# Shaping a minibinder for a cytochrome c biogenesis protein

The target, a cytochrome c biogenesis protein from Bacillota: MMYLKVEVYIPEKDHHEMMNALNEAGLLGQGNYDYVFSATKVVGHWRPLPGADPTIGEVGEISREPELKIEFRIEQPQRQAVEAIIRANHPYEEPAINFIPLDISDGEQ

The starting design, a 79-residue minibinder: DGAFRASKKYIASSADEYVESEDDRAYILRRLREVRSGDLDELYEIARELEERASETEESKRQIRILVFVVESAKRKSR

In silico complex, binder last:
């Protein structure tokens, strides 16, 4: 089984709804546990350029916003389900989502 | 809008993987091409029609139940 690490950035106030939806779909399970993910407090940085329609901030100004970096592991066939749920439950139109192939330990297979 | 696009892609990918009949697969893909942008109610109906046409293996049943749940959830959230 090929695994992917999911990384997604979201304001703290919005993350419970997203994580609950992922878990309800059965996507946060590991062995005899569910709701398995980690969350790291980060400060997001960006500057909207001309032509952007920013949800937060203004064109030409650097934005600095507290967010959570959410991390969890999925099986590769679950990739499309995860992206659909994240986009349905994320406040941003174009959230930052990464899918990273993993080499996991033999005991976890 | 992102939820609509992601749900549409998820349905298409599921049709390719779990619908064995070429005619049934073509029907689902045609329905997807005709959906108006943002119409998550129609995407949900298409997902249910995919469920009726998918192979009867246990893996297919499990994955299609997830698909239907996810599209329904996106439809509810769009209100």
């Amino acid at each position: 089984m090929m695994y992917l690490k999911v990384e997604v950035y979201i304001p703290e106030k919005d993350h419970h709804e997203m994580m609950n939806a992922l878990n309800e779909a059965g996507l946060l399970g590991q062995g005899n546990y569910d709701y398995v993910f980690s969350a790291t407090k980060v400060v997001g940085h960006w500057r909207p350029l001309p032509g952007a329609d920013p949800t937060i901030g203004e064109v030409g100004e650097i934005s600095r916003e507290p967010e959570l970096k959410i991390e969890f592991r999925i099986e590769q066939p679950q990739r499309q389900a995860v992206e659909a749920i994240i986009r349905a439950n994320h406040p941003y139109e174009e959230p930052a989502i990464n899918f990273i192939p993993l080499d996991i330990s033999d005991g976890e297979q | 809008d992102g939820a609509f696009r992601a749900s549409k892609k998820y349905i298409a990918s599921s049709a390719d993987e779990y619908v064995e009949s070429e005619d049934d697969r073509a029907y689902i893909l045609r329905r997807l091409r005709e959906v108006r942008s943002g119409d998550l109610d129609e995407l949900y109906e298409i997902a249910r029609e995919l469920e009726e046409r998918a192979s009867e293996t246990e893996e297919s049943k499990r994955q299609i139940r997830i698909l239907v749940f996810v599209v329904e959830s996106a439809k509810r959230k769009s209100r």

The site is mostly helical and draws on the target's stretches from Glu17 to Ala25 and Pro77 to Asn89, plus loop residues Leu27, Glu93 and Glu94. It mixes nonpolar residues, including Ala81, Ala84, Ile85 and Ala88, with polar and charged ones. The binder meets it with helices 1 and 4. Every structure and outcome here is computed, not measured.

## Design 1: K9D

Problem: The binder's Lys9, in helix 1, rests against the target's Gln80. How does binding shift, if at all, with K9D?

Solution: Predicted binding hardly shifts, so the starting design stays. Asp9 only grazes Gln80, and the salt bridge from binder Arg5 to target Glu94 disappears. Neither contact seems decisive here.

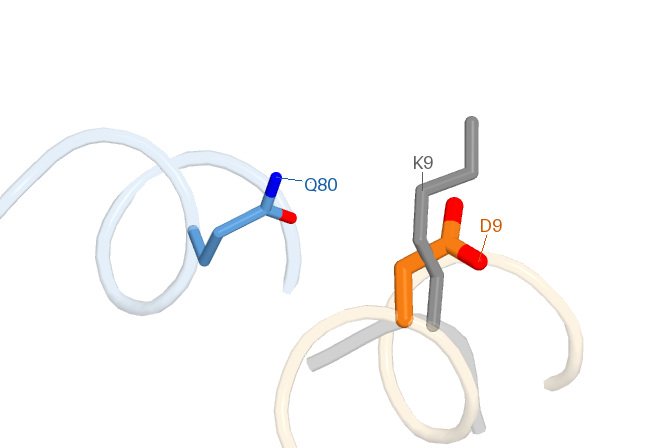
K9D beside target Gln80, with the old side chain in gray, the new one in orange and the target in blue. The close-ups each come from a single predicted structure, whose polar contacts are dashed; the text goes by what most predictions agree on, which may be fewer bonds.

## Design 2: R5M and Y10W

Problem: In binder helix 1, Arg5 forms a salt bridge with target Glu94 but lies near the target's like-charged Arg87. Binder Tyr10 leans on target Gln80 and Ala81. How does R5M with Y10W compare with the best design so far?

Solution: It is predicted to underperform by a wide margin and is dropped. No reliable bound arrangement emerges. Methionine cannot form the salt bridge and tryptophan may be too bulky, but their effects cannot be separated.

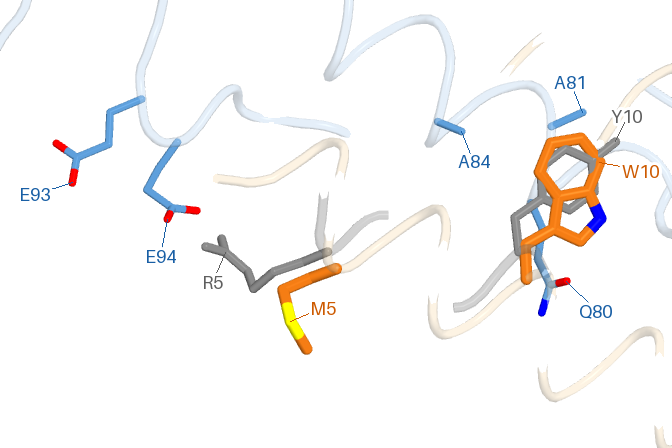
R5M and Y10W with target Gln80, Ala81, Ala84, Glu93 and Glu94.

## Design 3: G2S

Problem: The binder's Gly2, in helix 1, just brushes target Arg87. What happens to binding with G2S?

Solution: Predicted binding goes up, and G2S is carried forward. Ser2 lies against target Arg87 and Glu93 and hydrogen-bonds to both, with backbone atoms taking part at Glu93. A small hydroxyl side chain probably suits this polar patch by offering bonds that glycine cannot.

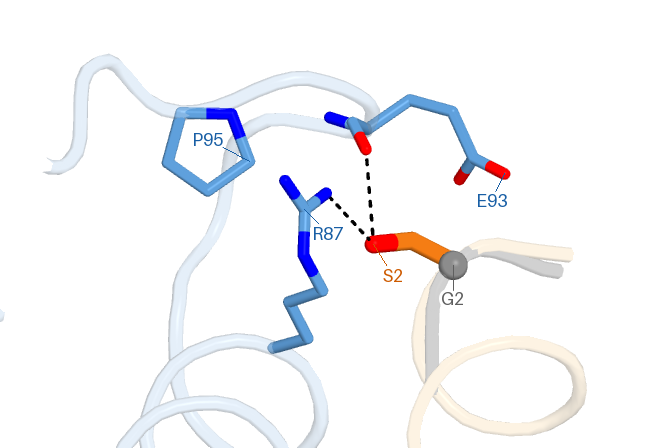
G2S with target Arg87, Glu93 and Pro95.

## Design 4: K75R

Problem: The binder's Lys75, in helix 4, has no lasting contact with the target. Does binding shift with K75R?

Solution: Modelled binding stays about level, and the change is not kept. Arg75 finds no steady partner either, so exchanging one positive side chain for another probably goes unnoticed at the interface.

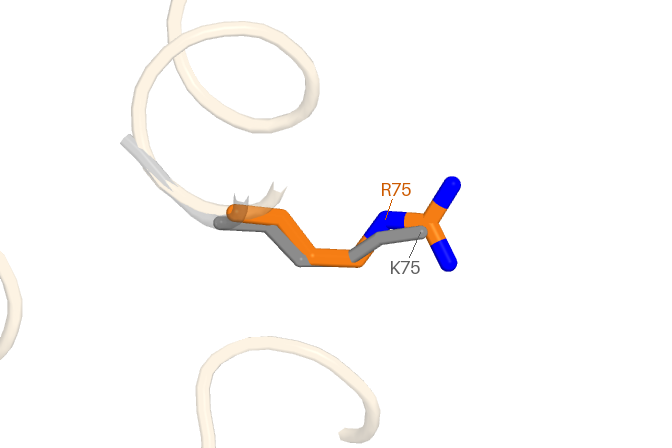
K75R, with no target residue near enough to draw.

## Design 5: A6E and K77Q

Problem: Binder Ala6, in helix 1, now sits against target Ala84 and Arg87. Binder Lys77, in helix 4, forms a salt bridge with target Glu17 and a hydrogen bond with target Asn89. How does A6E with K77Q compare with the best design so far?

Solution: It is expected to underperform and is set aside. The binder cannot be placed with confidence. Glutamate may crowd a snug spot, while glutamine removes the charge that pairs with Glu17. Either could be responsible.

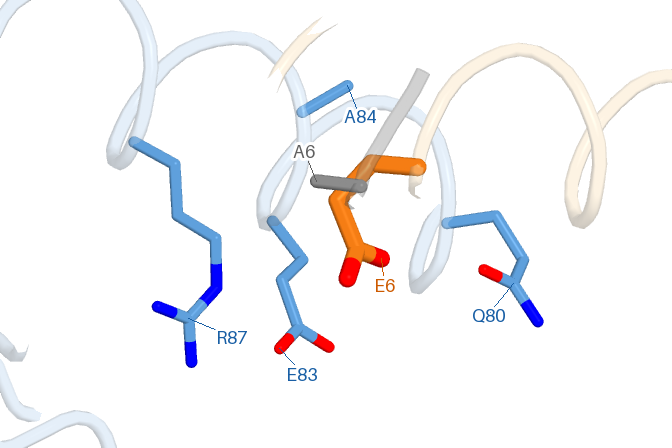
A6E with target Gln80, Glu83, Ala84 and Arg87.

## Design 6: Y10V

Problem: Tyr10, in binder helix 1, lies against target Gln80 and Ala81. What happens to binding with Y10V?

Solution: Predicted binding falls steeply, so Tyr10 stays. No dependable complex emerges. Valine is probably too short to cover the surface that the ring does, and its branched shape is less suited to a helix.

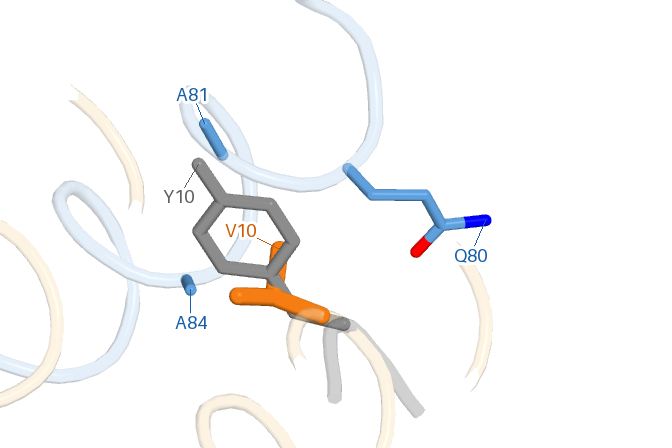
Y10V with target Gln80, Ala81 and Ala84.

## Design 7: D1R and A6S

Problem: Asp1, in a loop at the binder's tip, grazes target Glu93, while binder Ala6 nestles against target Ala84 and Arg87. How does binding shift, if at all, with D1R and A6S?

Solution: It shifts sharply downward in the prediction, and both changes are dropped. The binder's position becomes uncertain. Serine may put a hydroxyl where a nonpolar methyl fits better, but the charge reversal at position 1 could also contribute.

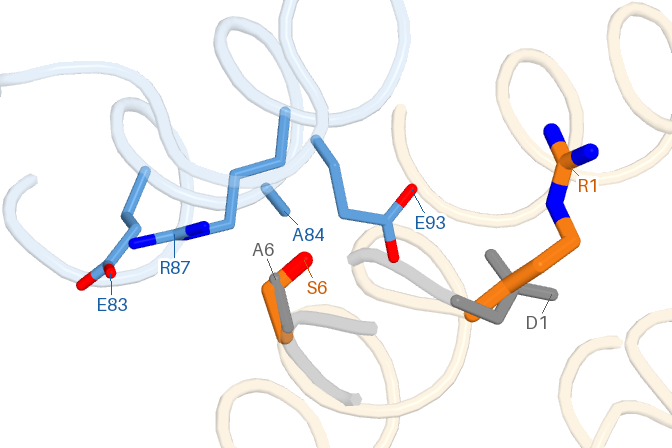
D1R and A6S with target Glu83, Ala84, Arg87 and Glu93.

## Design 8: K77F

Problem: The binder's Lys77 reaches from helix 4 to target Glu17 and Asn89. How does K77F fare against the best design so far?

Solution: It is predicted to fall short, so Lys77 stays. There is no trustworthy complex to inspect, but phenylalanine can supply neither the salt bridge nor the hydrogen bond. The earlier design containing K77Q is also consistent with a preference for positive charge here.

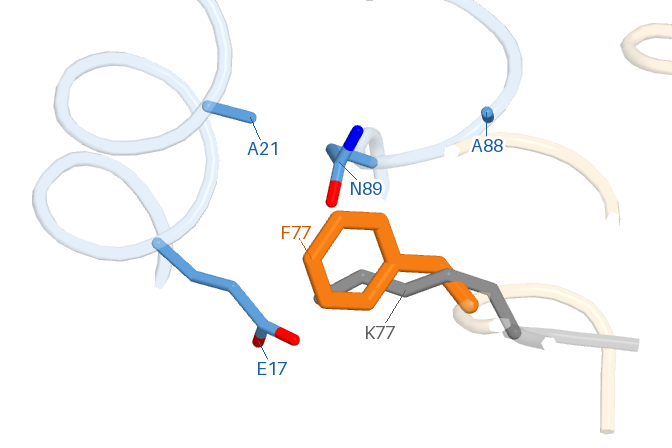
K77F with target Glu17, Ala21, Ala88 and Asn89.

## Design 9: S13D and I66L

Problem: Binder Ser13, in helix 1, skims target Gln80. Binder Ile66, in helix 4, scarcely reaches target Ala25 and Ala81. What happens to binding with S13D and I66L?

Solution: Predicted binding rises greatly, and both changes join G2S. Leu66 settles against Ala81, while Asp13 still only skims Gln80. Binder Ser2, Lys9 and Val70 lose their packing against target Arg87, Gln80 and Ala84, respectively. Leucine's different branching may fit the nonpolar surface better, but neither change is tested alone, so the credit belongs to the pair.

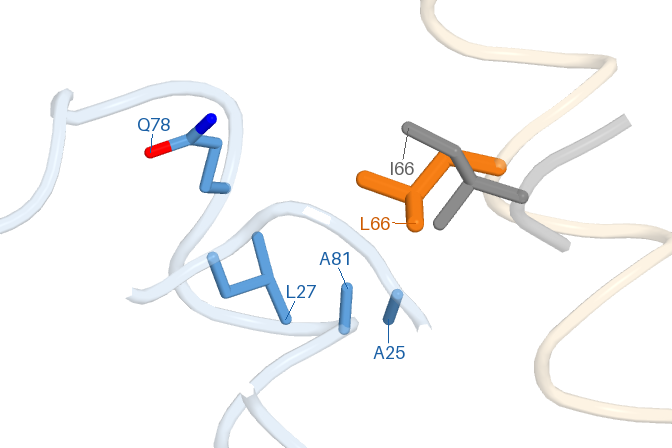
I66L with target Ala25, Leu27, Gln78 and Ala81.

## Design 10: S73Q

Problem: Ser73, in binder helix 4, has no consistent partner on the target. Does binding shift with S73Q?

Solution: Computed binding shifts upward, and S73Q is kept. Gln73 rests on target Ala21, hydrogen-bonds to its backbone and also bonds to target Glu24. The longer side chain apparently spans a gap that serine cannot.

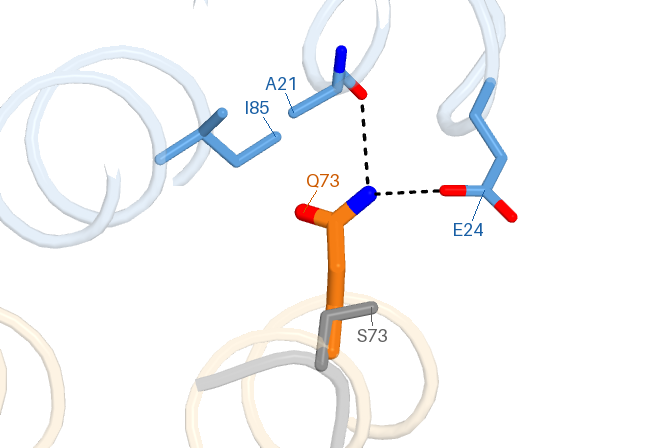
S73Q with target Ala21, Glu24 and Ile85.

## Design 11: Q73N

Problem: The binder's Gln73 now links helix 4 to target Ala21 and Glu24. How does Q73N compare with the best design so far?

Solution: It is predicted to do far worse, so Gln73 stays. Asn73 gives up both partners and hydrogen-bonds to target Asn89. Added packing, of binder Ser2 against target Arg87 and binder Val70 against target Ala81 and Ala84, does not compensate. Asparagine carries the same amide on a chain one carbon shorter, suggesting that reach matters.

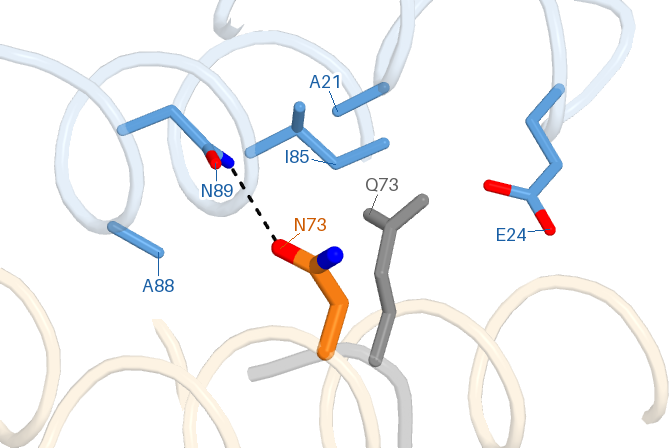
Q73N with target Ala21, Glu24, Ile85, Ala88 and Asn89.

## Design 12: Y10F

Problem: The binder's Tyr10 still meets target Gln80 and Ala81. What happens to binding with Y10F, which removes its hydroxyl?

Solution: Binding is expected to go down, and tyrosine is retained. Phe10 touches the same residues, binder Gln63 gains a hydrogen bond to the backbone of target Pro77, and binder Val70 gains packing against Ala81. These contacts do not explain the loss. Since valine fares much worse, the ring probably does part of the work and the hydroxyl adds something more.

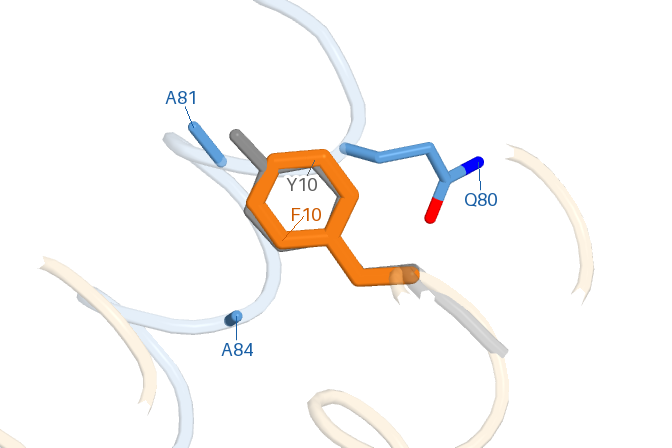
Y10F with target Gln80, Ala81 and Ala84.

## Design 13: D1S

Problem: The binder's terminal Asp1 now makes no steady contact with the target. How does binding shift, if at all, with D1S?

Solution: Predicted binding is essentially unmoved, and Asp1 stays. Ser1 only brushes target Glu93, probably too lightly to matter.

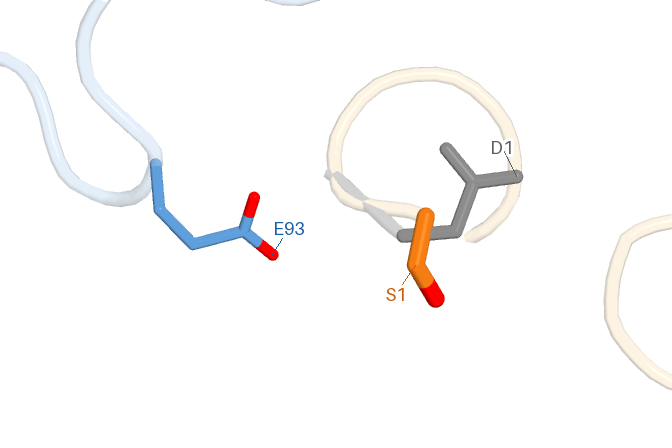
D1S beside target Glu93.

## Design 14: Y10F and V70A

Problem: Binder Tyr10 lies on target Gln80 and Ala81, and binder Val70, in helix 4, presses on target Ile85. How does Y10F with V70A fare against the best design so far?

Solution: It underperforms in the prediction and is dropped. Phe10 and Ala70 keep those partners, but binder Gln73 loses its hold on target Ala21. Elsewhere, binder Ser2 gains packing with target Glu93, binder Arg62 a salt bridge with target Glu75, and binder Gln63 a hydrogen bond to the backbone of target Pro77. Y10F alone already lowers predicted binding, so the effect of V70A is unclear.

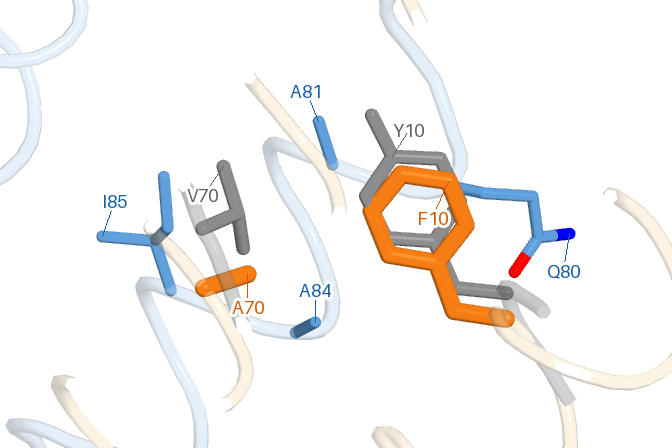
Y10F and V70A with target Gln80, Ala81, Ala84 and Ile85.

## Design 15: V70M

Problem: Val70, in binder helix 4, makes a nonpolar contact with target Ile85. What happens to binding with V70M?

Solution: Modelled binding drops sharply, so Val70 stays. The binder finds no convincing placement. Methionine is also nonpolar, but its longer chain may not fit between the closely set helices.

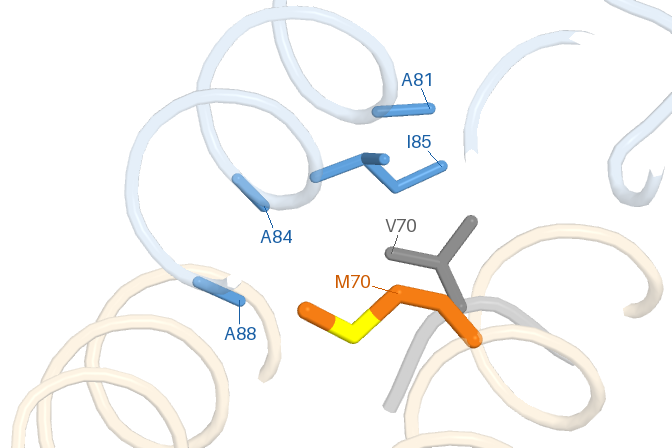
V70M with target Ala81, Ala84, Ile85 and Ala88.

## Design 16: Y10R

Problem: The binder's Tyr10 presents an aromatic side chain to target Gln80 and Ala81. Does binding shift with Y10R?

Solution: Predicted binding shifts far downward, and the change is dropped. No bound arrangement is reliable. Arginine has length, but its flexible, charged chain is probably a poor substitute for tyrosine's rigid, neutral ring.

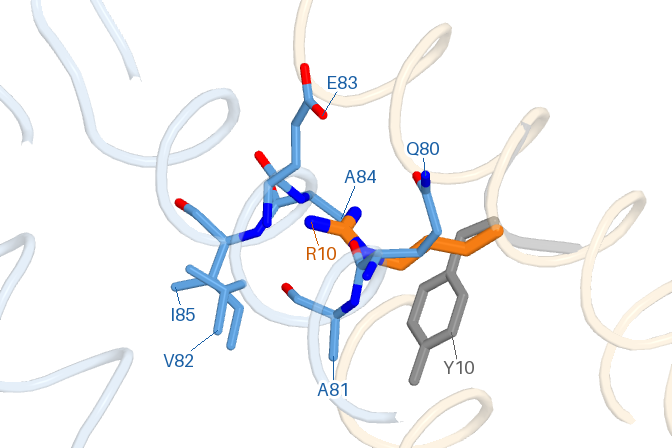
Y10R laid onto the earlier design's pose, with target residues Gln80 through Ile85.

## What this target wants from a binder

The best design overall: DSAFRASKKYIADSADEYVESEDDRAYILRRLREVRSGDLDELYEIARELEERASETEESKRQIRLLVFVVEQAKRKSR

It carries G2S, S13D, I66L and S73Q. It is predicted to bind far better than the starting design, with a confidently modelled interface.

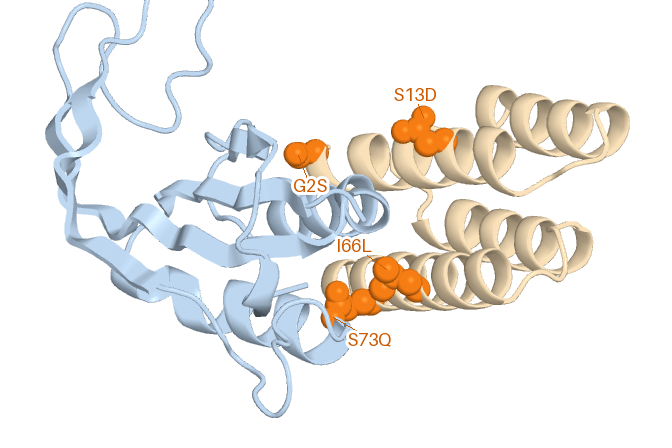
The whole final complex, with the target in pale blue, the binder in pale orange and side chains that differ from the start as orange spheres.

On binder helix 1, the predictions favor tyrosine at position 10, against target Gln80 and Ala81, and a small hydrogen-bonding serine at position 2, beside target Arg87 and Glu93. Binder Ala3 lies on target Ala88, and binder Ala6 on target Ala84 and Arg87. Keeping position 6 small and nonpolar looks prudent, though the evidence comes only from paired changes. In the final model, binder Arg5 pairs with target Glu94, and binder Asp13 hydrogen-bonds to target Gln80.

On binder helix 4, the favored design has nonpolar Leu66 against target Leu27 and Ala81, Phe69 (never varied) against target Glu24 and Ala25, and compact Val70 against target Ile85. Further along, the predictions favor glutamine at position 73, long enough to reach target Ala21 and Glu24, and positive lysine at position 77, opposite target Glu17.

The predictions argue against replacing the binder's Tyr10, even with phenylalanine, lengthening Val70 to methionine, shortening Gln73 or removing the charge of Lys77. They favor side chains matched in size and chemistry to the surface opposite, since new contacts alone do not ensure better computed binding.